# Side-chain changes in a minibinder against a Faecalibacterium HipA-like protein

A phenylalanine on a target helix offers the binder an aromatic surface, in a site otherwise made largely of loops that mix aromatic, polar and charged side chains. The target is a HipA-like C-terminal domain-containing protein from Faecalibacterium, and the binder is a 94-residue minibinder. All structures and changes in binding described here are predicted by computation, and none is measured.

Target sequence: MAQDHLIFHTNDRVVTSTSLGNQEKWFDAEKNLWYKVDNGHFEALAEAMASEVLRRFTNAAQLPGISVAHYWVDTADVHGLPQVLSVSENFKAGNESLITAHTILRNSLGRGYIQEFNDRNSLKERIVFLVDSVEAATGFSGFGAYFTTLLELDALFLNQDRHLNNIALLHTDFGCKPCPIFDCGASFLLDFNLYRPDIETRAFLSKAQCLPFKSSFTRTVHTAQSLYGKQLEVDFARSDIEPLLDAYLDYYPKQFRYLLKERVLTVLLAQKKKLF

Starting binder sequence: MKVYTKERIILVSEVDELVDEVKRRFREQGLEEIASHQFGGGSRPAIFKDAKGNVAFMTVKVDRYKEGDKDMARVRINLYGLPEKKAEAILASL

The two are predicted to dock like this:
């Protein structure tokens, strides 16, 4: 049974906040935690598992200037219904602000930057345009390596929703630095509307695309690595993943657990073998 | 098997009744609900099983919007793992 001592009093804590996914979200200032409700494709499971894998079985947190936002799963009554929640630590210091690649490019190049981005004929040119534009606008010279890390982890998880508003830096008094790695909720082929639940996971491994480019994950990772170097190292076996995954699956109805487990394990093992 | 889809535009207040009717029609087709989950956005995956152990799935996606003073919902129902005759019987005249 999922942990049942965490209860939101919906009239005290429900704050509808803007997210790009139309997800109900609350901030608990005393605990400095964000809470998000799953919005239709098991995002809490995806975010927690991505966070666990990155923190435990990769070098992501040891890369220069890079950290991983910590996510886990809990439950609460929300609007009178039991819900599964994604919980995360707030990673912004009070004097920091998050600025997205979309905002950086819009502010520096104008609203027409989308046309300039799309006018590039090749994947390589689009990657270079994005990296050079962000580095020029912010002065942060490490963006190519950081972005390559994001592309690598997105390919490991098949994260299909890394749009320009989920690629971010933290603006500080001393300039920009990498935003902690976040927002992997659209991972692992868990959207049953896109990846029908009655078909095995292997049938869908090539269907997910790298969003900012609408491109193959494999081709995108290899291209970024050729430009900025390989960043991510991944080291796990099935026996490392299963205990963590089984613990998080306890938060979900028993009859979904086999399918969810098969999706997450198949993606992780196949993508590690293919790319790492 | 094919995915069978029905889309309706209804009031938000009518969504529960629509979903309950679809579940009732699953029972008419010999399938009992064995699990469901409701996401905060109103999506409602459910698993059904017949007496022989065959498994079927439903997903429900609810997209809310305002039309004047009315709270409207675009509801998409997907059925998976069903033979055509059963799926068509469940979705008929919804």
């Amino acid at each position: 049974m999922a942990q049942d001592h965490l209860i939101f009093h919906t009239n005290d804590r429900v704050v509808t906040s803007t997210s790009l996914g139309n997800q109900e979200k609350w901030f608990d200032a005393e605990k400095n935690l964000w809470y998000k409700v799953d919005n239709g494709h098991f995002e809490a499971l995806a975010e927690a598992m991505a966070s666990e894998v990155l923190r435990r079985f990769t070098n992501a947190a040891q890369l220069p200037g890079i950290s991983v936002a910590h996510y886990w799963v809990d439950t609460a009554d929300v609007h009178g219904l039991p819900q599964v929640l994604s919980v995360s630590e707030n990673f912004k210091a009070g004097n920091e602000s998050l600025i997205t690649a979309h905002t950086i490019l819009r502010n520096s190049l104008g609203r027409g930057y989308i046309q300039e981005f799309n006018d590039r004929n090749s994947l390589k040119e689009r990657i270079v345009f994005l990296v050079d534009s962000v580095e020029a606008a912010t002065g942060f010279s490490g963006f190519g390596a950081y972005f390559t890390t994001l592309l690598e982890l997105d390919a490991l998880f098949l994260n299909q929703d890394r749009h320009l508003n989920n690629i971010a830096l933290l603006h500080t008094d001393f300039g920009c630095k990498p935003c902690p790695i976040f927002d992997c909720g659209a991972s692992f082929l868990l959207d049953f509307n896109l990846y029908r639940p009655d078909i095995e996971t292997r049938a869908f491994l090539s269907k997910a695309q790298c969003l900012p480019f609408k491109s193959s994950f494999t081709r995108t990772v290899h291209t970024a690595q050729s430009l900025y170097g390989k960043q991510l190292e991944v080291d796990f076996a099935r026996s490392d993943i299963e205990p963590l995954l089984d613990a998080y699956l306890d938060y979900y109805p028993k009859q979904f657990r086999y399918l969810l487990k098969e999706r997450v394990l198949t993606v992780l093992l196949a993508q590690k073998k293919k790319l790492f | 098997m094919k995915v069978y889809t029905k889309e309706r535009i209804i009031l938000v207040s009518e969504v529960d009744e629509l979903v309950d009717e679809v579940k009732r029609r699953f029972r008419e087709q010999g399938l009992e609900e064995i699990a469901s989950h409701q996401f905060g956005g109103g999506s409602r995956p459910a698993i059904f099983k017949d007496a022989k152990g065959n498994v079927a799935f439903m997903t429900v996606k609810v997209d809310r919007y305002k039309e004047g003073d009315k709270d409207m919902a675009r509801v998409r129902i997907n059925l998976y793992g069903l033979p055509e005759k059963k799926a068509e019987a469940i979705l008929a005249s919804l």

At the start, binder strands 2 and 3 meet the target's helical Q255 and F256, and strand 2 also reaches the target loop from D38 to F42. Binder strands 4 and 5 face the target loop from F192 to D198. Each step makes a change to the current lead, the best design so far, and is judged against it.

## 1. F57->K

Incorporating F57->K is predicted to reduce affinity sharply. On binder strand 4, F57 rests against target P197 and D198, whereas the lysine variant cannot be placed on the target with confidence. Lysine might seem a natural partner for the aspartate, but the ring's broad contact with the proline probably matters more. The starting design remains the lead.

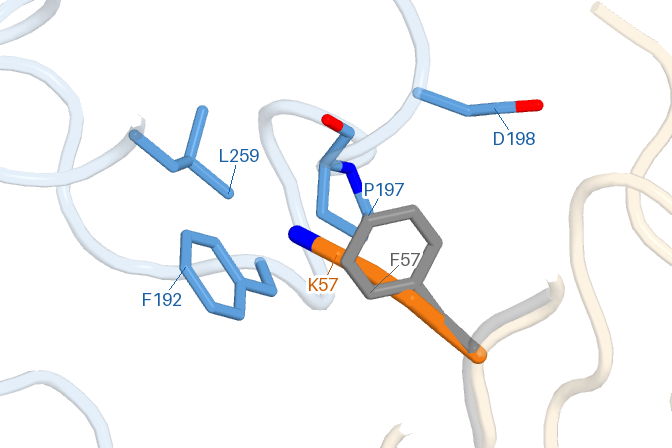
F57->K is overlaid on the earlier pose near target F192, P197, D198 and L259, with the old side chain gray, the new one orange and target residues blue. In every panel, a dashed line is a polar contact in that particular model; the discussion ignores those that don't recur across predictions.

## 2. I34->W

I34->W likely makes the design a far looser binder than the current lead, according to the prediction. Binder I34, on strand 2, hydrogen-bonds to target Q255 through its backbone. With tryptophan, no reliable binding arrangement emerges. Since the bond does not use the side chain, the bulky indole may interfere by keeping the strand from approaching the helix. I34 is kept.

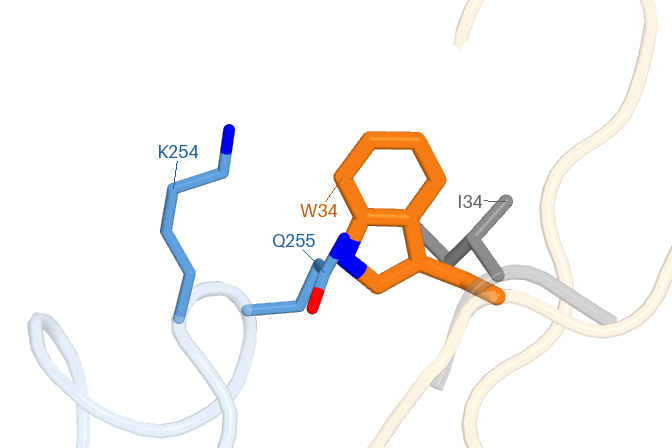
I34->W is overlaid on the earlier pose beside target K254 and Q255.

## 3. A46->K

In the model, A46->K renders the binder much less potent at binding the target. Binder A46, on strand 3, only grazes target F256. The lysine finds no lasting contact, and the binder sits differently on the target. A long, charged side chain may disfavor the original arrangement, though so slight a contact does not explain so large a loss. The change is dropped.

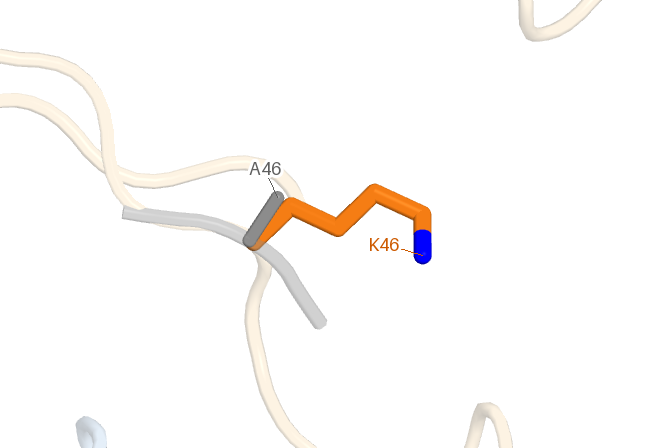
A46->K is shown with the old binder overlaid on the new pose and no target residue near enough to draw.

## 4. F57->Y

If F57->Y is made, the binder is expected to bind the target about equally well. Tyrosine lies against target P197 and D198 just as phenylalanine does. Together with step 1, this suggests that the aromatic ring is the useful feature and that a hydroxyl adds little. The lead retains F57.

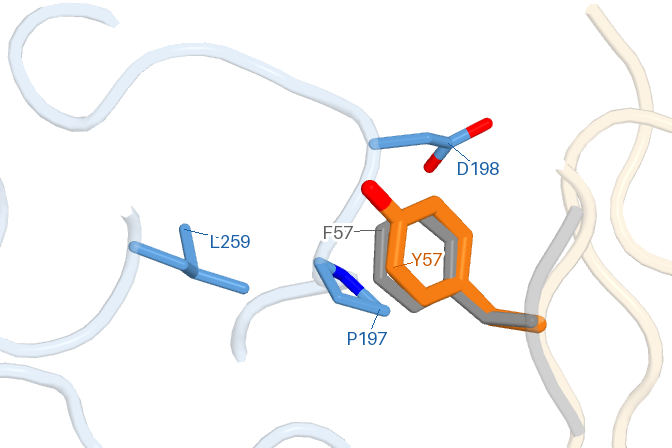
F57->Y is shown with target P197, D198 and L259.

## 5. G81->K

The G81->K variant is predicted to show stronger binding than the current lead. Binder G81, in the loop after strand 5, makes a backbone hydrogen bond to target D198, and the lysine instead lies against that aspartate. Elsewhere, binder Q38 gains contact with target D38 and G40, including a hydrogen bond to the D38 backbone, while binder G40 loses its backbone bond to target Q83.

A positive side chain beside an acidic one plausibly helps, although no salt bridge is evident and the adjustments on strand 2 may also contribute. This variant becomes the lead.

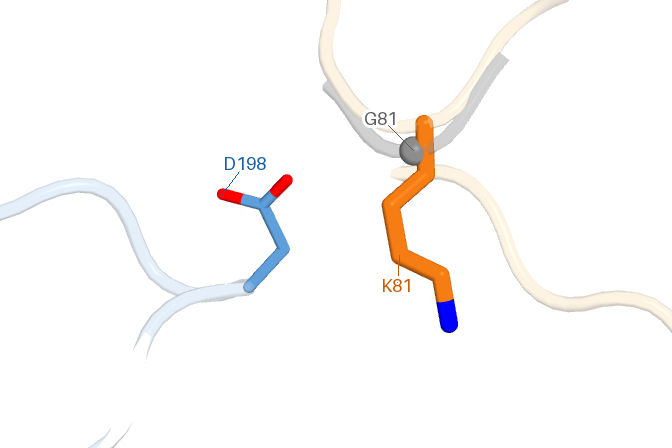
G81->K is shown beside target D198.

## 6. P45->V

On this prediction, P45->V would make binding stronger. In the current lead, P45 on binder strand 3 touches target G40, F42 and F256. Valine keeps the contacts with the phenylalanines, and the binder shifts. Binder F39 gains contact with target D38, G40 and H41. Binder H37 and Q38 lose their hydrogen bonds to target D38, and H37 also leaves target G40.

Valine favors strand geometry and is nonpolar enough to suit the aromatic patch, so a better fit may outweigh the lost bonds. The change is carried forward along with G81->K.

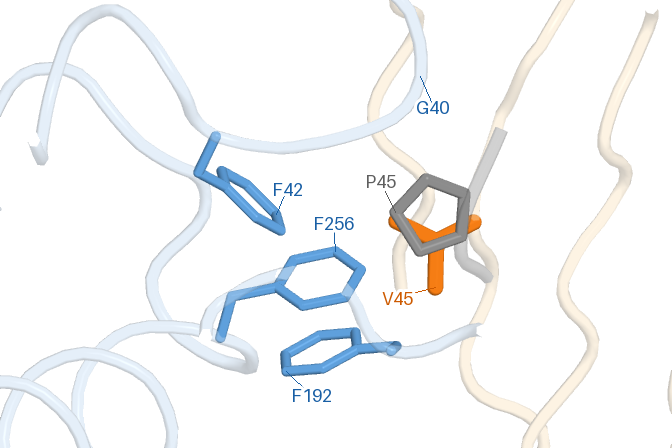
P45->V is shown among target G40, F42, F192 and F256.

## 7. R64->D

Incorporating R64->D is expected to leave affinity essentially unaltered. Binder R64, on strand 4, brushes target G21, and the aspartate makes similarly faint contact with target N22. Tolerance of a charge reversal suggests that electrostatics matter little at this edge of the site. The lead is unchanged.

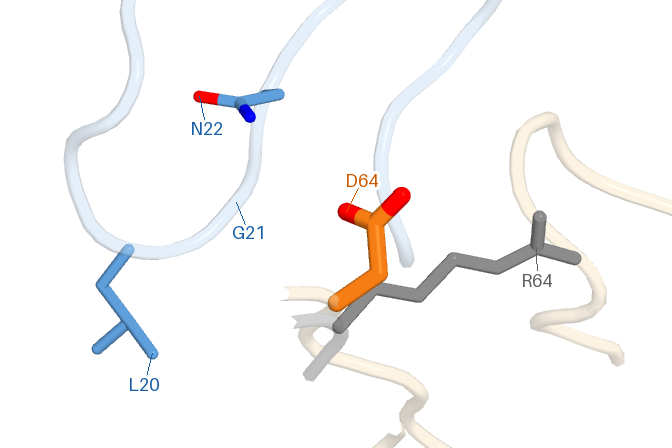
R64->D is shown near target L20, G21 and N22.

## 8. R64->Q

As modelled, R64->Q likely makes the binder neither tighter nor looser than the current lead. The neutral glutamine skims target L20 and N22 in place of G21. These contacts appear too light to matter, and the change is not adopted.

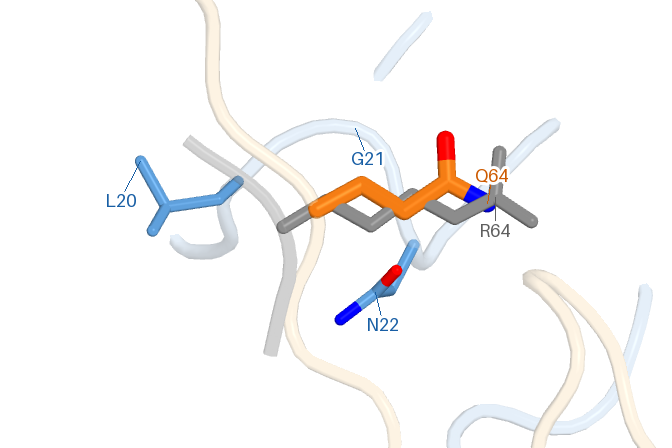
R64->Q is shown with target L20, G21 and N22.

## 9. A35->W

A35->W is computed to render the binder far less potent at binding the target. Binder A35, on strand 2, sits against target Q255 and F256. Tryptophan keeps both contacts and reaches target P253, but binder I34 loses its backbone bond to Q255, and binder H37 parts from target V84 and Y252.

Gains elsewhere do not compensate: binder Q38 makes a backbone bond to target Q83, and binder T59 and Y80 meet target F192 and D198, respectively. The indole probably wedges strand 2 away from a surface that a methyl group fits closely. A35 stays.

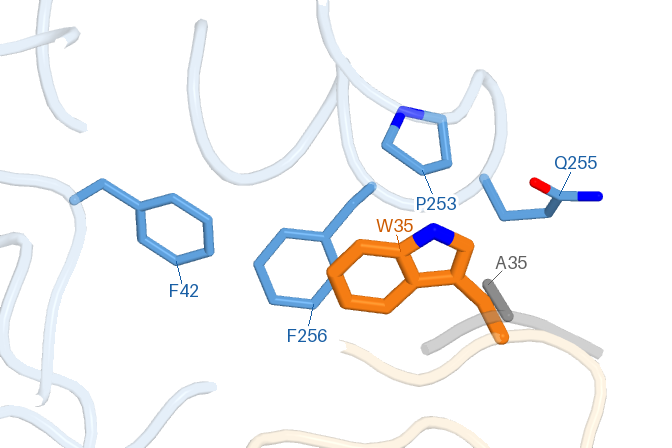
A35->W is shown with target F42, P253, Q255 and F256.

## 10. R64->N

If R64->N is made, the binder is predicted to bind about as well as the current lead. Asparagine gives up the arginine's glancing contact with target G21 and finds no stable replacement, which suggests that the contact contributes little. The change is set aside.

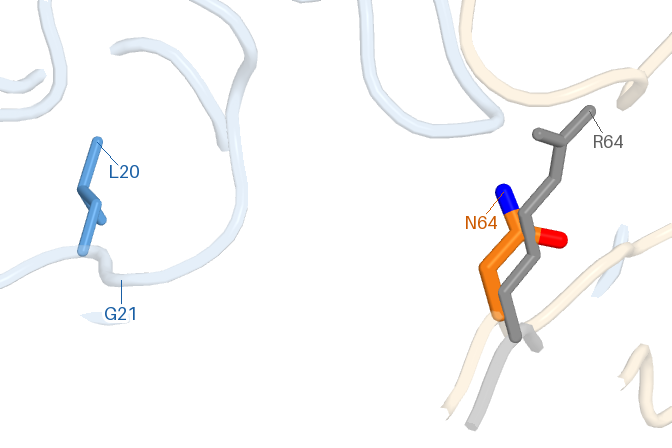
R64->N is shown near target L20 and G21.

## 11. F39->M

The F39->M variant is expected to show binding on par with the current lead. Binder F39, on strand 2, lies along target D38, G40, H41 and F42, and methionine keeps all but F42. Binder H37 regains its hydrogen bond to target D38, while binder V45 trades target F42 for F192. A flexible hydrophobic side chain seems able to stand in for the ring, with gains and losses roughly cancelling. The lead keeps F39.

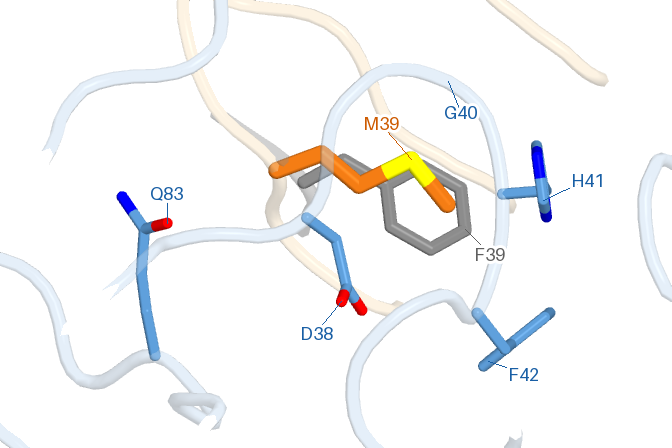
F39->M is shown with target D38, G40, H41, F42 and Q83.

## 12. Y65->H

On this prediction, Y65->H would make binding little different. Neither ring at this position on binder strand 4 holds a persistent contact with the target, which probably explains the result. Y65 is retained.

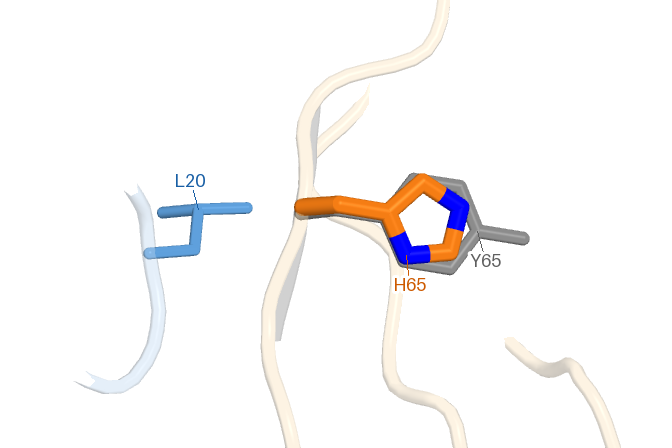
Y65->H is shown near target L20.

## 13. A46->N

Incorporating A46->N is not predicted to alter affinity appreciably. Like alanine, asparagine only grazes target F256, so the position can accept more than a methyl group. The loss in step 3 may reflect lysine's length or charge, although that change was made on an earlier lead. A46 stays.

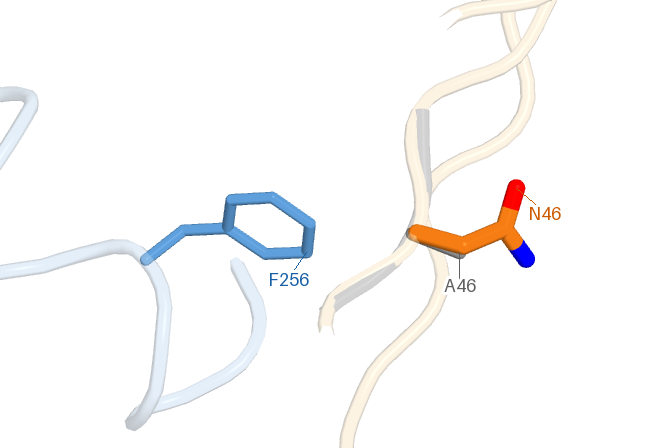
A46->N is shown beside target F256.

## 14. R64->S

R64->S likely leaves modelled binding neither tighter nor looser than that of the current lead. The short serine loses the faint contact with target G21 and makes no lasting one of its own. Like the other changes here, it points to a peripheral role for binder position 64, and it is not adopted.

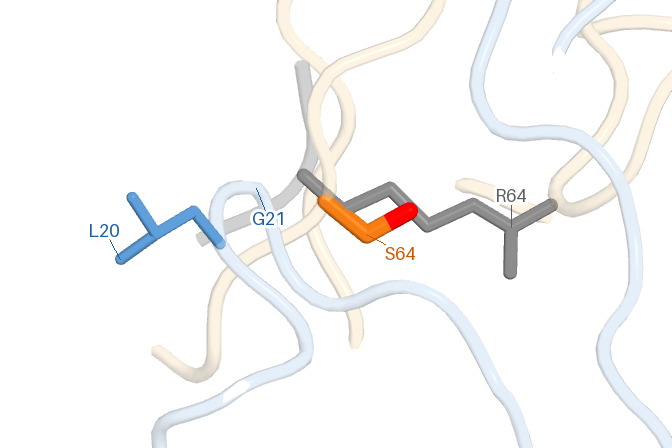
R64->S is shown with target L20 and G21.

## The final design and what the target wants

The best design overall is G81->K + P45->V. It is predicted to bind better than the starting design, and its interface is modelled with confidence.

Final binder sequence: MKVYTKERIILVSEVDELVDEVKRRFREQGLEEIASHQFGGGSRVAIFKDAKGNVAFMTVKVDRYKEGDKDMARVRINLYKLPEKKAEAILASL

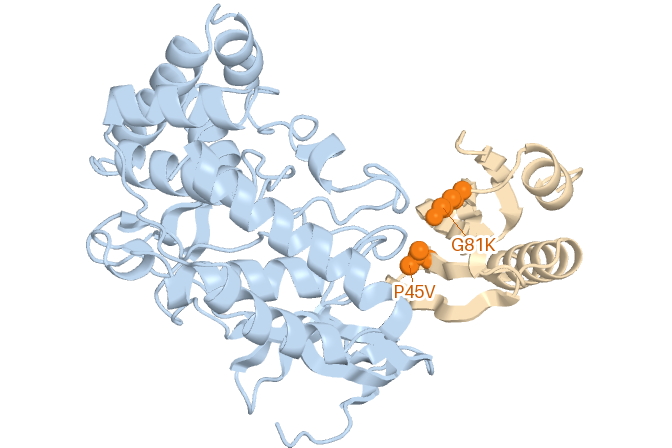
The whole final complex shows the target in pale blue and the binder in pale orange, with the side chains from G81->K + P45->V as orange spheres.

The predictions favor compact nonpolar side chains around target F256: alanine at binder position 35 and valine at 45, which also reaches target F42. Binder H37 and I47 share this surface but were not varied. Strand 2 appears to need a close approach, with backbone hydrogen bonds from binder I34 to target Q255 and from binder G40 to target D38 and Q83. At binder position 39, either phenylalanine or methionine serves against the target's D38 loop.

Along target F192 to D198, the predictions favor an aromatic ring at binder position 57 and lysine over glycine at 81. Binder M1, V3, T59 and Y80 also engage this loop, though their preferences are untested.

The models argue against tryptophan at binder positions 34 and 35 and against lysine at 46 and 57. Positions 64 and 65 tolerate every change tried, with no predicted gain in binding.